Substitutions in a minibinder against a Treponema DUF2493 domain-containing protein

Target, a DUF2493 domain-containing protein from Treponema: MAKLLVCGSRSITDSAWIFSQIEQYISEKNLEMSSLVIIEGGAKGVDSVAGNWAQSHGVTVEVHNADWARYGRGAGIRRNEEMVAAADFVLVLWDGSSRGTKNDIDLCRRNFKTFKVVKKLS

Starting binder, the initial working design: DSILRERKKAKRVTKEVKKIFAKSKGMSIDEVYQKIAELVQKENASKSLMKILFKLYEKWVAAQ

Computed backbone of the complex, before any changes:
């Protein structure tokens, strides 16, 4: 069962584009939809759209919400570390400037994940 | 002894990464990264081993 983390900039809201990038990466990696799990972080933008994609295609969603009450300011980074660790593949959809998404790219590199970064030009 | 097994694995995997660097002529930086990533996943490398390997990788990248 393959786990695909989809993450990216909150500023990216084009659902059709996000859907196409998810579908393209699934095809590139020959992932099987019937056994796929989408991991997403519960944020607005890319995260929410990826969850919607999964639900509309009957794909299991694993949502990792940040626990702000327990961990405070570090909750987002901790949640992202958990998601990257759990993922077999990572798709990063980046506006080229958001620091949260830059951090996700750095996490993927430090953890030697198989990942793809797609910049969306505005 | 799990500590000894992990230390032996770390030494072996580190040797394999150095072999990847030695055989890297004609490979892009991304291709070398992917070979290390495949090895890390296959060996289920620990977080501490990944930190060591990433430092080695960055040093190799800087020398290119």
């Amino acid at each position: 069962m393959a786990k695909l983390l989809v993450c990216g900039s909150r500023s990216i809201t084009d659902s059709a584009w996000i859907f196409s990038q998810i579908e393209q990466y699934i095809s590139e990696k020959n992932l099987e939809m019937s056994s796929l799990v989408i991991i997403e972080g519960g944020a607005k933008g890319v995260d929410s759209v990826a969850g919607n994609w999964a639900q509309s295609h009957g794909v299991t969603v694993e949502v990792h919400n940040a626990d702000w009450a327990r961990y405070g300011r570090g909750a987002g980074i901790r949640r992202n570390e958990e998601m990257v660790a759990a993922a077999d593949f990572v798709l990063v959809l980046w506006d080229g400037s958001s620091r949260g998404t830059k951090n996700d790219i750095d996490l993927c590199r430090r953890n030697f994940k198989t990942f793809k970064v797609v910049k969306k030009l505005s | 002894d799990s500590i000894l097994r992990e230390r032996k694995k770390a030494k072996r995997v580190t040797k394999e990464v150095k072999k990847i660097f030695a055989k890297s002529k004609g490979m892009s930086i991304d291709e070398v990264y992917q070979k290390i990533a495949e090895l890390v996943q296959k060996e289920n490398a620990s977080k501490s081993l990944m930190k060591i390997l990433f430092k080695l990788y960055e040093k190799w990248v800087a020398a290119q």

All structures and binding effects here are computed predictions, not measurements.

1. Problem: Binder Met50 rests against the target's Asn111, and binder Phe54 against the target's Arg109, Arg110 and Phe112. Is Met50Glu/Phe54Gln, in helix 3, positive, negative or null for affinity? Solution: Strongly negative, by prediction. No reliable binding pose emerges. Two polar side chains probably make poor replacements for hydrophobic packing.

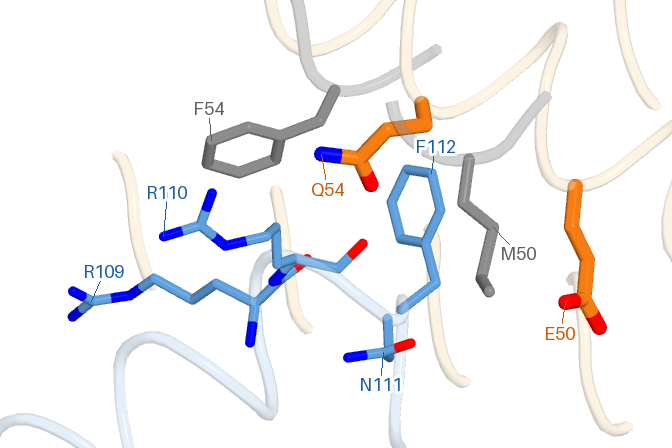
Met50Glu/Phe54Gln near target Arg109, Arg110, Asn111 and Phe112, with old side chains gray, new ones orange and target residues blue. Each close-up shows one of several predicted models, with close polar atoms joined by dashes; only those that persist from model to model count as bonds in the text.

2. Problem: Ala37, in binder helix 2, touches target Phe112, as Phe54 does. Does Ala37Ile/Phe54Tyr sacrifice binding strength? Solution: Yes, predicted strength falls. Both positions keep their partners, and binder Met50 also reaches Phe112, so the contacts do not explain the loss. The added bulk or hydroxyl may fit poorly.

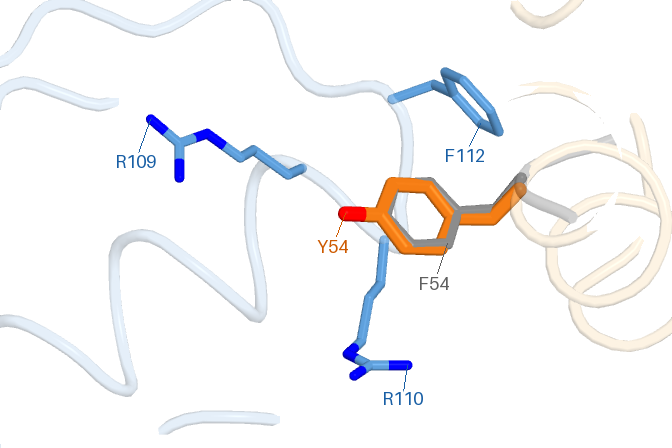
Phe54Tyr beside target Arg109, Arg110 and Phe112.

3. Problem: Unlike Phe54, Lys47 in binder helix 3 has no steady target partner. Is Lys47Asp/Phe54Lys bad news for binding? Solution: Yes, modelled binding suffers badly. The candidate cannot be placed with confidence. Lysine at 54 removes a ring and brings positive charge toward two target arginines, a plausible cause, though Asp47 may contribute.

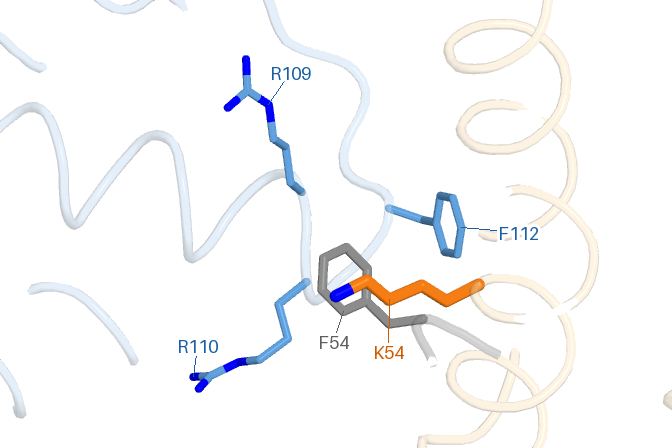
Phe54Lys beside target Arg109, Arg110 and Phe112.

4. Problem: Tyr33, in binder helix 2, hydrogen-bonds to the target backbone at Cys108 and Lys113 and lies against Arg109, Phe112 and Phe115. Binder Leu53, in helix 3, also meets Phe112. If Tyr33Trp/Leu53Gly were the only difference from the working design, would binding remain the same? Solution: No, it is predicted to decrease sharply. No dependable pose remains. Tryptophan lacks tyrosine's hydroxyl, while glycine removes packing and can loosen a helix, so either could be responsible.

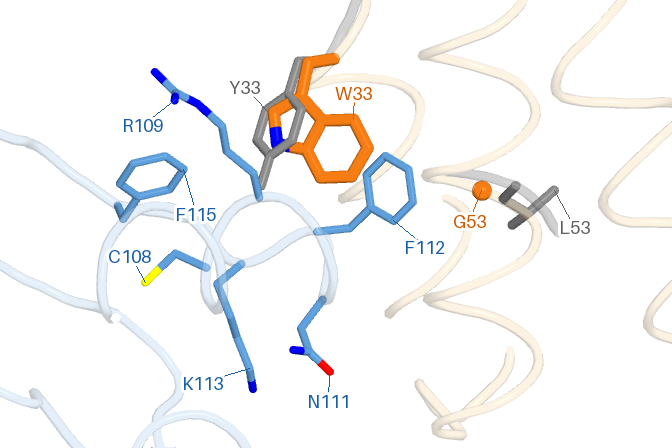
Tyr33Trp/Leu53Gly laid onto the earlier pose, near target Cys108, Arg109, Phe112 and Lys113.

5. Problem: Binder Ala37 and Phe54 meet target Phe112 from different helices. How does Ala37Leu/Phe54Lys rate for affinity: positive, negative or null? Solution: Negative, with a large expected loss. The binder's placement becomes uncertain. Lys54, shared with candidate 3, is the natural suspect, although it has not been tested alone.

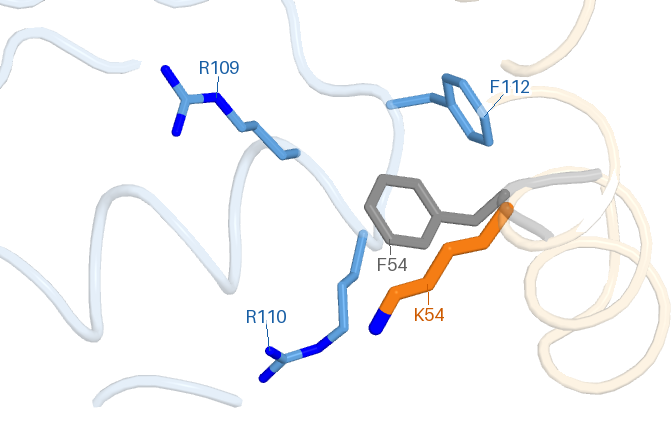
Phe54Lys laid onto the earlier pose, near target Arg109, Arg110 and Phe112.

6. Problem: In binder helix 2, Ala37 touches target Phe112 and Gln41 hydrogen-bonds to target Thr114. Does Ala37Arg/Gln41Leu sacrifice binding strength? Solution: Yes, much of the computed strength goes. No convincing complex forms. A long, charged arginine may not fit where alanine sits, and leucine cannot make glutamine's hydrogen bond.

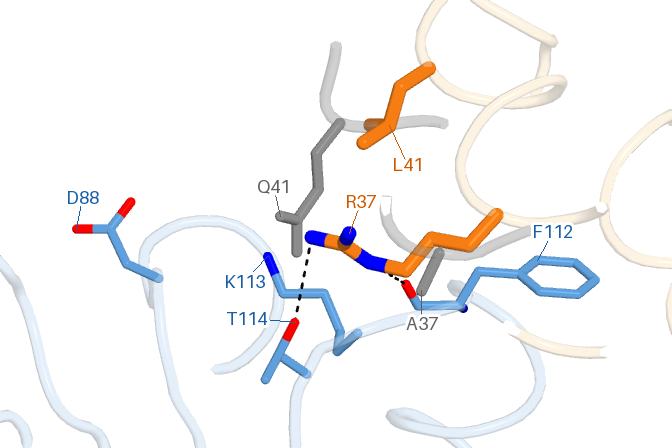
Ala37Arg/Gln41Leu with target Asp88, Phe112, Lys113 and Thr114.

7. Problem: Binder Gln41 bonds to target Thr114, and binder Met50 leans on target Asn111. Is Gln41Ile/Met50Ile bad news for binding? Solution: No, the prediction is about neutral, and the working design stays. Ile50 still meets Asn111, while Ile41 has no steady partner and binder Leu53 loses touch with target Phe112. The Thr114 hydrogen bond therefore seems dispensable.

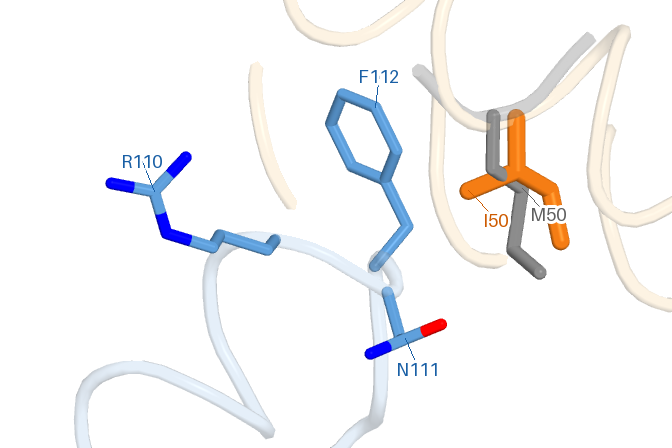
Met50Ile with target Arg110, Asn111 and Phe112.

8. Problem: Binder Tyr33 bonds to the target backbone and, like Leu53, touches target Phe112. With Tyr33Asp/Leu53Tyr as the only difference, would binding remain the same? Solution: No, it is expected to drop steeply. The model finds no trustworthy pose. Aspartate is probably too short and polar to replace the ring, and tyrosine may crowd position 53.

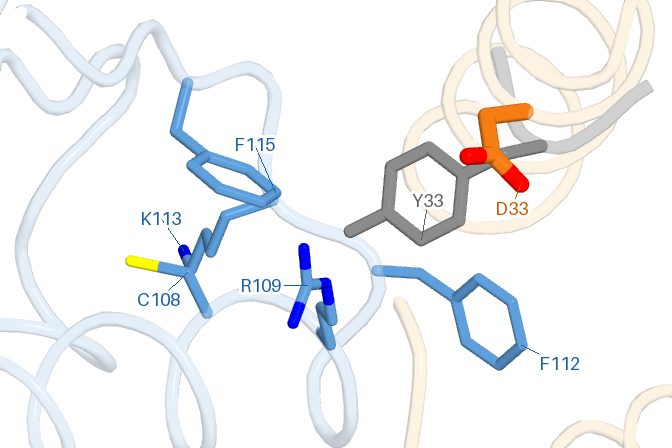
Tyr33Asp laid onto the earlier pose, near target Cys108, Arg109, Phe112 and Lys113.

9. Problem: The binder's Ile36, in helix 2, and Leu53 both contact target Phe112, while its Met50 contacts target Asn111. Is Ile36Phe/Met50Ala/Leu53Tyr positive, negative or null for affinity? Solution: Heavily negative in the model. No clear binding arrangement survives. Two new rings may fill the space Phe112 needs, while alanine offers Asn111 little surface.

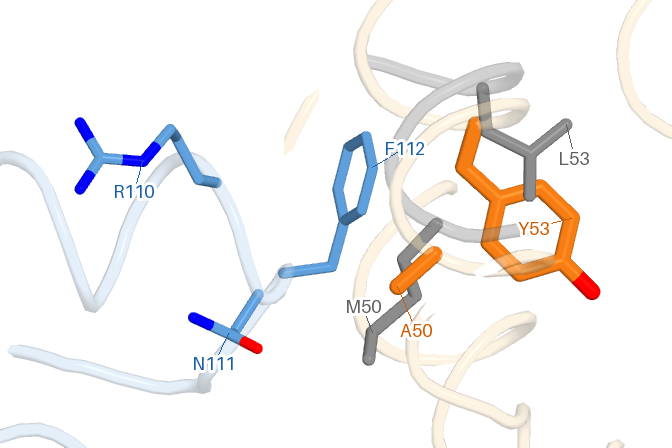
Met50Ala/Leu53Tyr laid onto the earlier pose, near target Arg110, Asn111 and Phe112.

10. Problem: Binder Tyr33 and Ile36 press against target Phe112, and binder Gln34 only grazes target Thr114. Does Tyr33Phe/Gln34Thr/Ile36His sacrifice binding strength? Solution: Yes, the predicted cost is large. The pose is too uncertain to read. Phenylalanine's side chain cannot hydrogen-bond to the target backbone, and histidine brings polarity into a hydrophobic cluster. Either may matter.

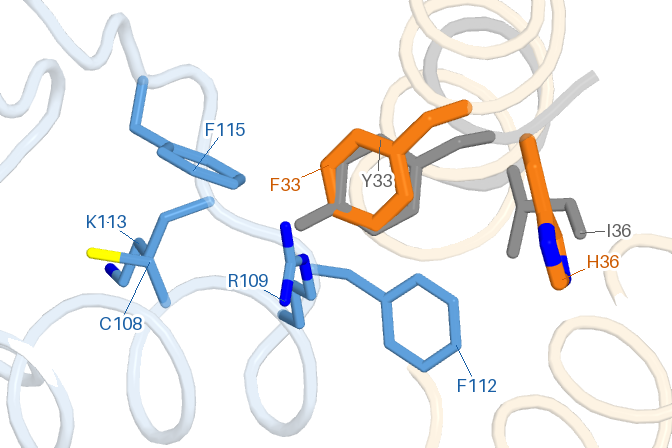
Tyr33Phe/Ile36His with target Cys108, Arg109, Phe112, Lys113 and Phe115.

11. Problem: In binder helix 3, Leu53 sits against target Phe112 and Tyr57 just brushes it. Is Leu53Trp/Tyr57Asn bad news for binding? Solution: Yes, computed binding suffers greatly. Yet both new residues contact Phe112, and binder Met50 joins them, so the contacts leave the loss unexplained. Tryptophan may strain the packing between the helices.

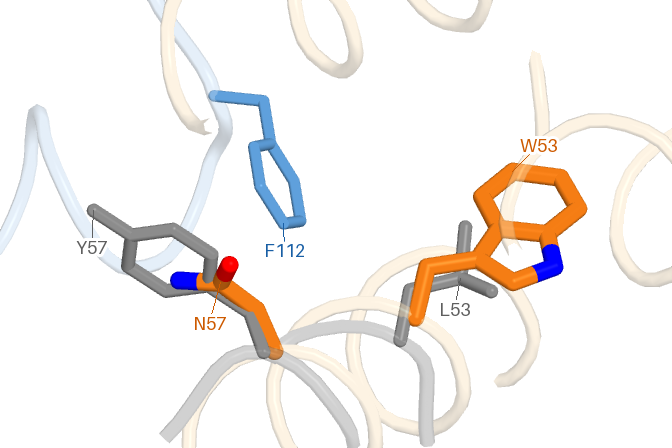
Leu53Trp/Tyr57Asn beside target Phe112.

12. Problem: The binder's Tyr33 and Phe54 rings both lie against target Arg109 and Phe112. How does Tyr33Met/Phe54Met rate: positive, negative or null? Solution: Negative for predicted affinity, by a wide margin. No credible pose appears. Methionine is hydrophobic but flexible, which suggests that ring shape or tyrosine's hydrogen bonding matters beyond greasiness.

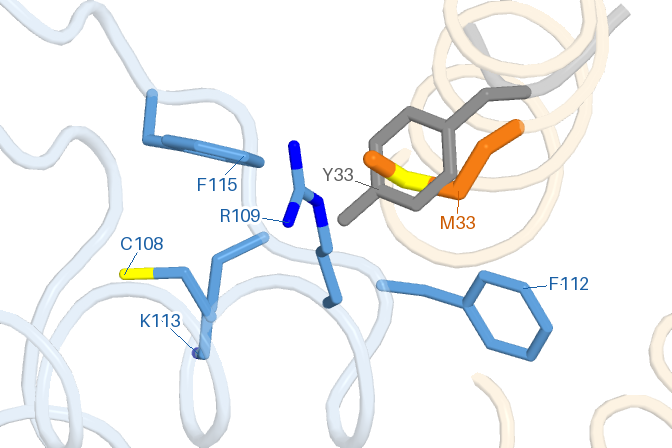
Tyr33Met with target Cys108, Arg109, Phe112, Lys113 and Phe115.

13. Problem: Binder Tyr33, Ile36 and Leu53 all border target Phe112. Does Tyr33Trp/Ile36Lys/Leu53Met sacrifice binding strength? Solution: Yes, modelled strength falls severely. The binder finds no secure placement. Burying lysine's charge beside Phe112 is probably costly, and tryptophan may again be too large for position 33.

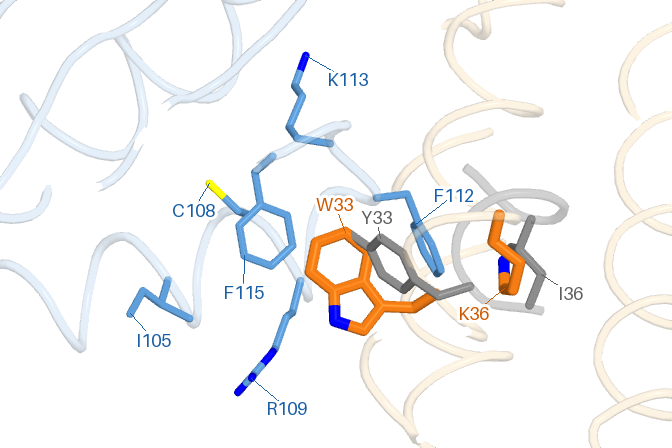
Tyr33Trp/Ile36Lys near target Ile105, Arg109, Phe112 and Phe115.

14. Problem: Binder Tyr33, Ala37 and Phe54 share target Phe112 as a partner. If Tyr33Met/Ala37Leu/Phe54Lys were the only difference, would binding remain the same? Solution: No, predicted binding decreases. The binder shifts. Its Met33 touches target Arg109 and Phe112 without the backbone bonds, its Leu37 meets target Phe112 and Lys113, and its Lys54 keeps only Phe112. Binder Asp30 gains a salt bridge to Arg109 and binder Gln34 reaches target Phe115, but the binder's Val40, Met50 and Leu53 lose their contacts. The new pose may explain why this loss is milder than that of candidate 5.

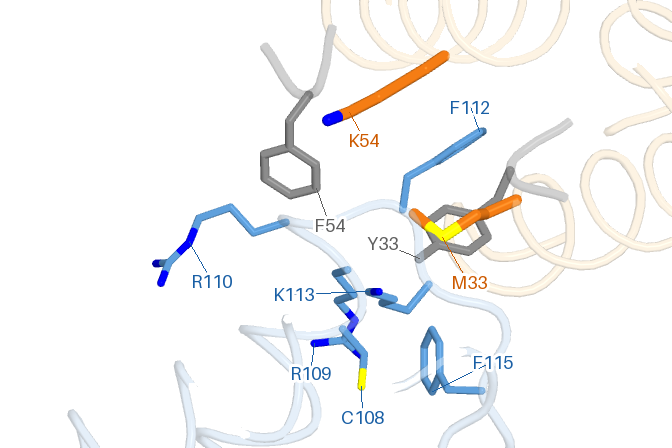
Tyr33Met/Phe54Lys near target Arg109, Arg110, Phe112 and Phe115.

15. Problem: The binder's Leu4 and Glu16, in helix 1, and Lys51, in helix 3, have no lasting target contacts. Is Leu4Ala/Glu16Lys/Lys51Ala bad news for binding? Solution: No, expected binding is about the same, and the substitutions are not kept. The new residues also lack target partners, which probably explains the tolerance.

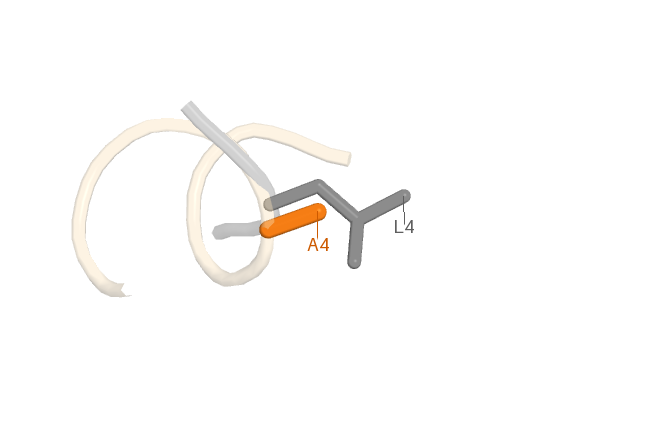
Leu4Ala, with the old binder laid onto the new pose and no target residue close enough to draw.

16. Problem: Binder Gln41 hydrogen-bonds to target Thr114, while Glu58, in binder helix 3, has no steady partner. With Gln41Lys/Glu58Thr as the only difference, would binding remain the same? Solution: No, it is predicted to increase, and this candidate becomes the working design. Neither new residue holds a steady contact, so contacts do not account for the gain. Both substitutions make the binder more positive, and Lys41 may be attracted to the target's nearby Asp88, but their effects cannot be separated.

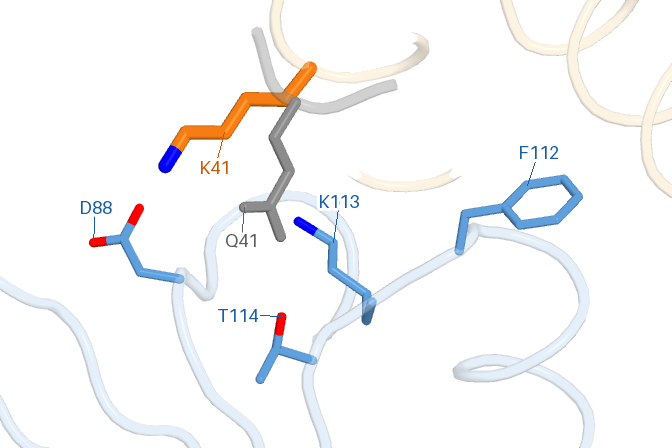
Gln41Lys with target Asp88, Phe112, Lys113 and Thr114.

17. Problem: Binder Tyr33 retains its backbone bonds and now lies against target Arg109, Phe112 and Lys113. Binder Phe54 still covers target Arg109, Arg110 and Phe112. Is Tyr33Ile/Phe54Ile positive, negative or null for affinity? Solution: Strongly negative, as computed. No reliable complex emerges. Branched isoleucines probably cannot reproduce the flat ring surfaces, and they offer no side-chain hydrogen bond.

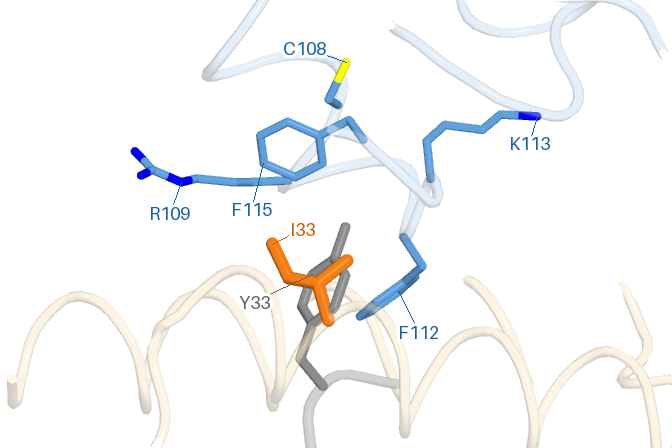
Tyr33Ile with target Cys108, Arg109, Phe112, Lys113 and Phe115.

18. Problem: Binder Tyr33 bonds to the backbone of target Cys108 and Lys113, and binder Met50 touches target Asn111. Does Tyr33Arg/Met50Phe sacrifice binding strength? Solution: Yes, a major loss is predicted. The pose is left unresolved. Arginine can donate hydrogen bonds but may be repelled by target Arg109, and phenylalanine may be too bulky at 50.

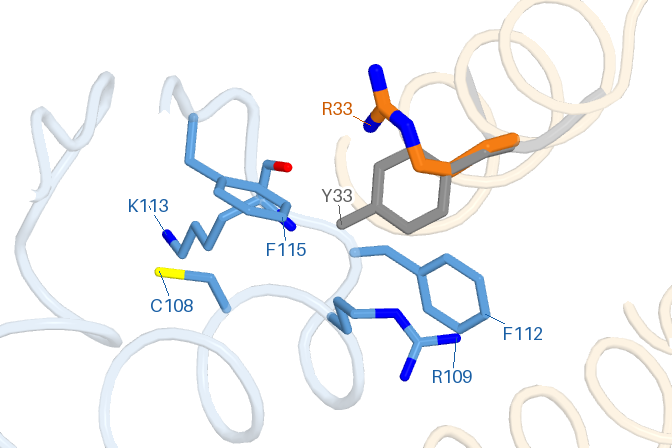
Tyr33Arg laid onto the earlier pose, near target Cys108, Arg109, Phe112 and Lys113.

19. Problem: In binder helix 2, Tyr33 bonds to the target backbone, Gln34 skims target Thr114, and Glu38 has no steady partner. Is Tyr33His/Gln34Glu/Glu38Ile bad news for binding? Solution: No, good news: predicted binding rises, and all three substitutions join the working design. His33 hydrogen-bonds to the backbone of target Arg109 and rests against target Arg109, Phe112 and Phe115. Glu34 forms a salt bridge with target Lys29, while Ile38 makes no lasting contact. Histidine plausibly preserves the pairing of a compact ring with a hydrogen bond while glutamate adds charge attraction, though no single substitution can take the credit.

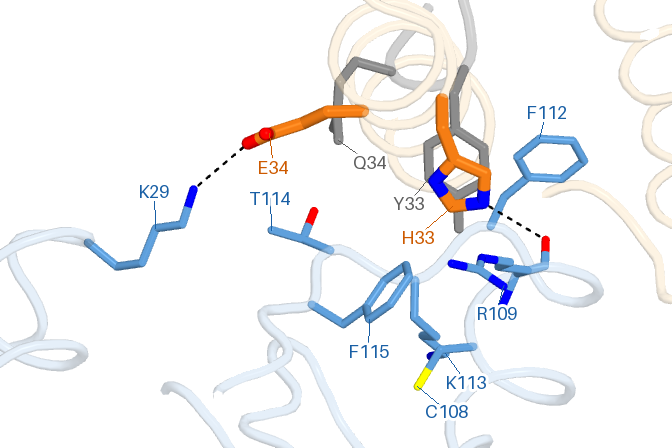
Tyr33His/Gln34Glu near target Lys29, Arg109, Phe112, Thr114 and Phe115.

The best design overall is candidate 19, which carries Tyr33His/Gln34Glu/Glu38Ile/Gln41Lys/Glu58Thr and is predicted to bind far better than the starting binder. Its confidently modelled interface also shows binder Lys41 in a salt bridge with target Asp88, and binder Tyr57 against target Phe112.

Final binder: DSILRERKKAKRVTKEVKKIFAKSKGMSIDEVHEKIAILVKKENASKSLMKILFKLYTKWVAAQ

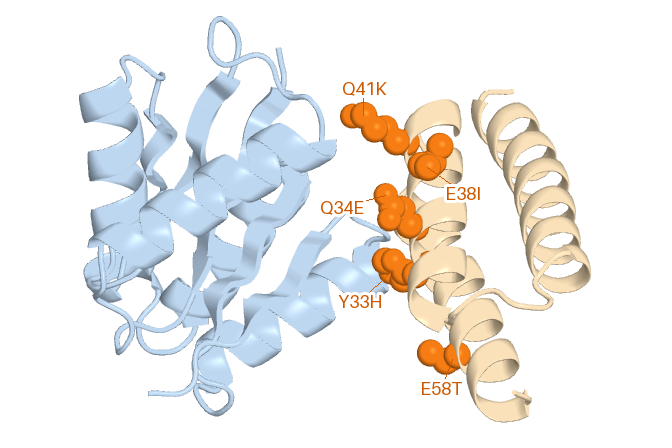
The whole final complex, with the target pale blue, the binder pale orange and side chains that differ from the start as orange spheres.

Against this target, the predictions favor a close-fitting, largely hydrophobic pocket for its Phe112, built from binder positions 33, 36, 37, 40, 53, 54 and 57. They favor a compact ring that can hydrogen-bond at 33, histidine or tyrosine, and phenylalanine at 54. Aliphatic side chains at 36, 40 and 53, a small alanine at 37 and tyrosine at 57 complete the pocket, while methionine or isoleucine at 50 covers target Asn111. At the edge, the best model pairs an acidic residue at 34 with target Lys29 and a basic one at 41 with target Asp88.

Because every candidate combines substitutions, these preferences are inferences. The predictions disfavor losing the ring at 33 or 54, enlarging 36, 37 or 53, and putting charged side chains into the pocket around the target's Phe112.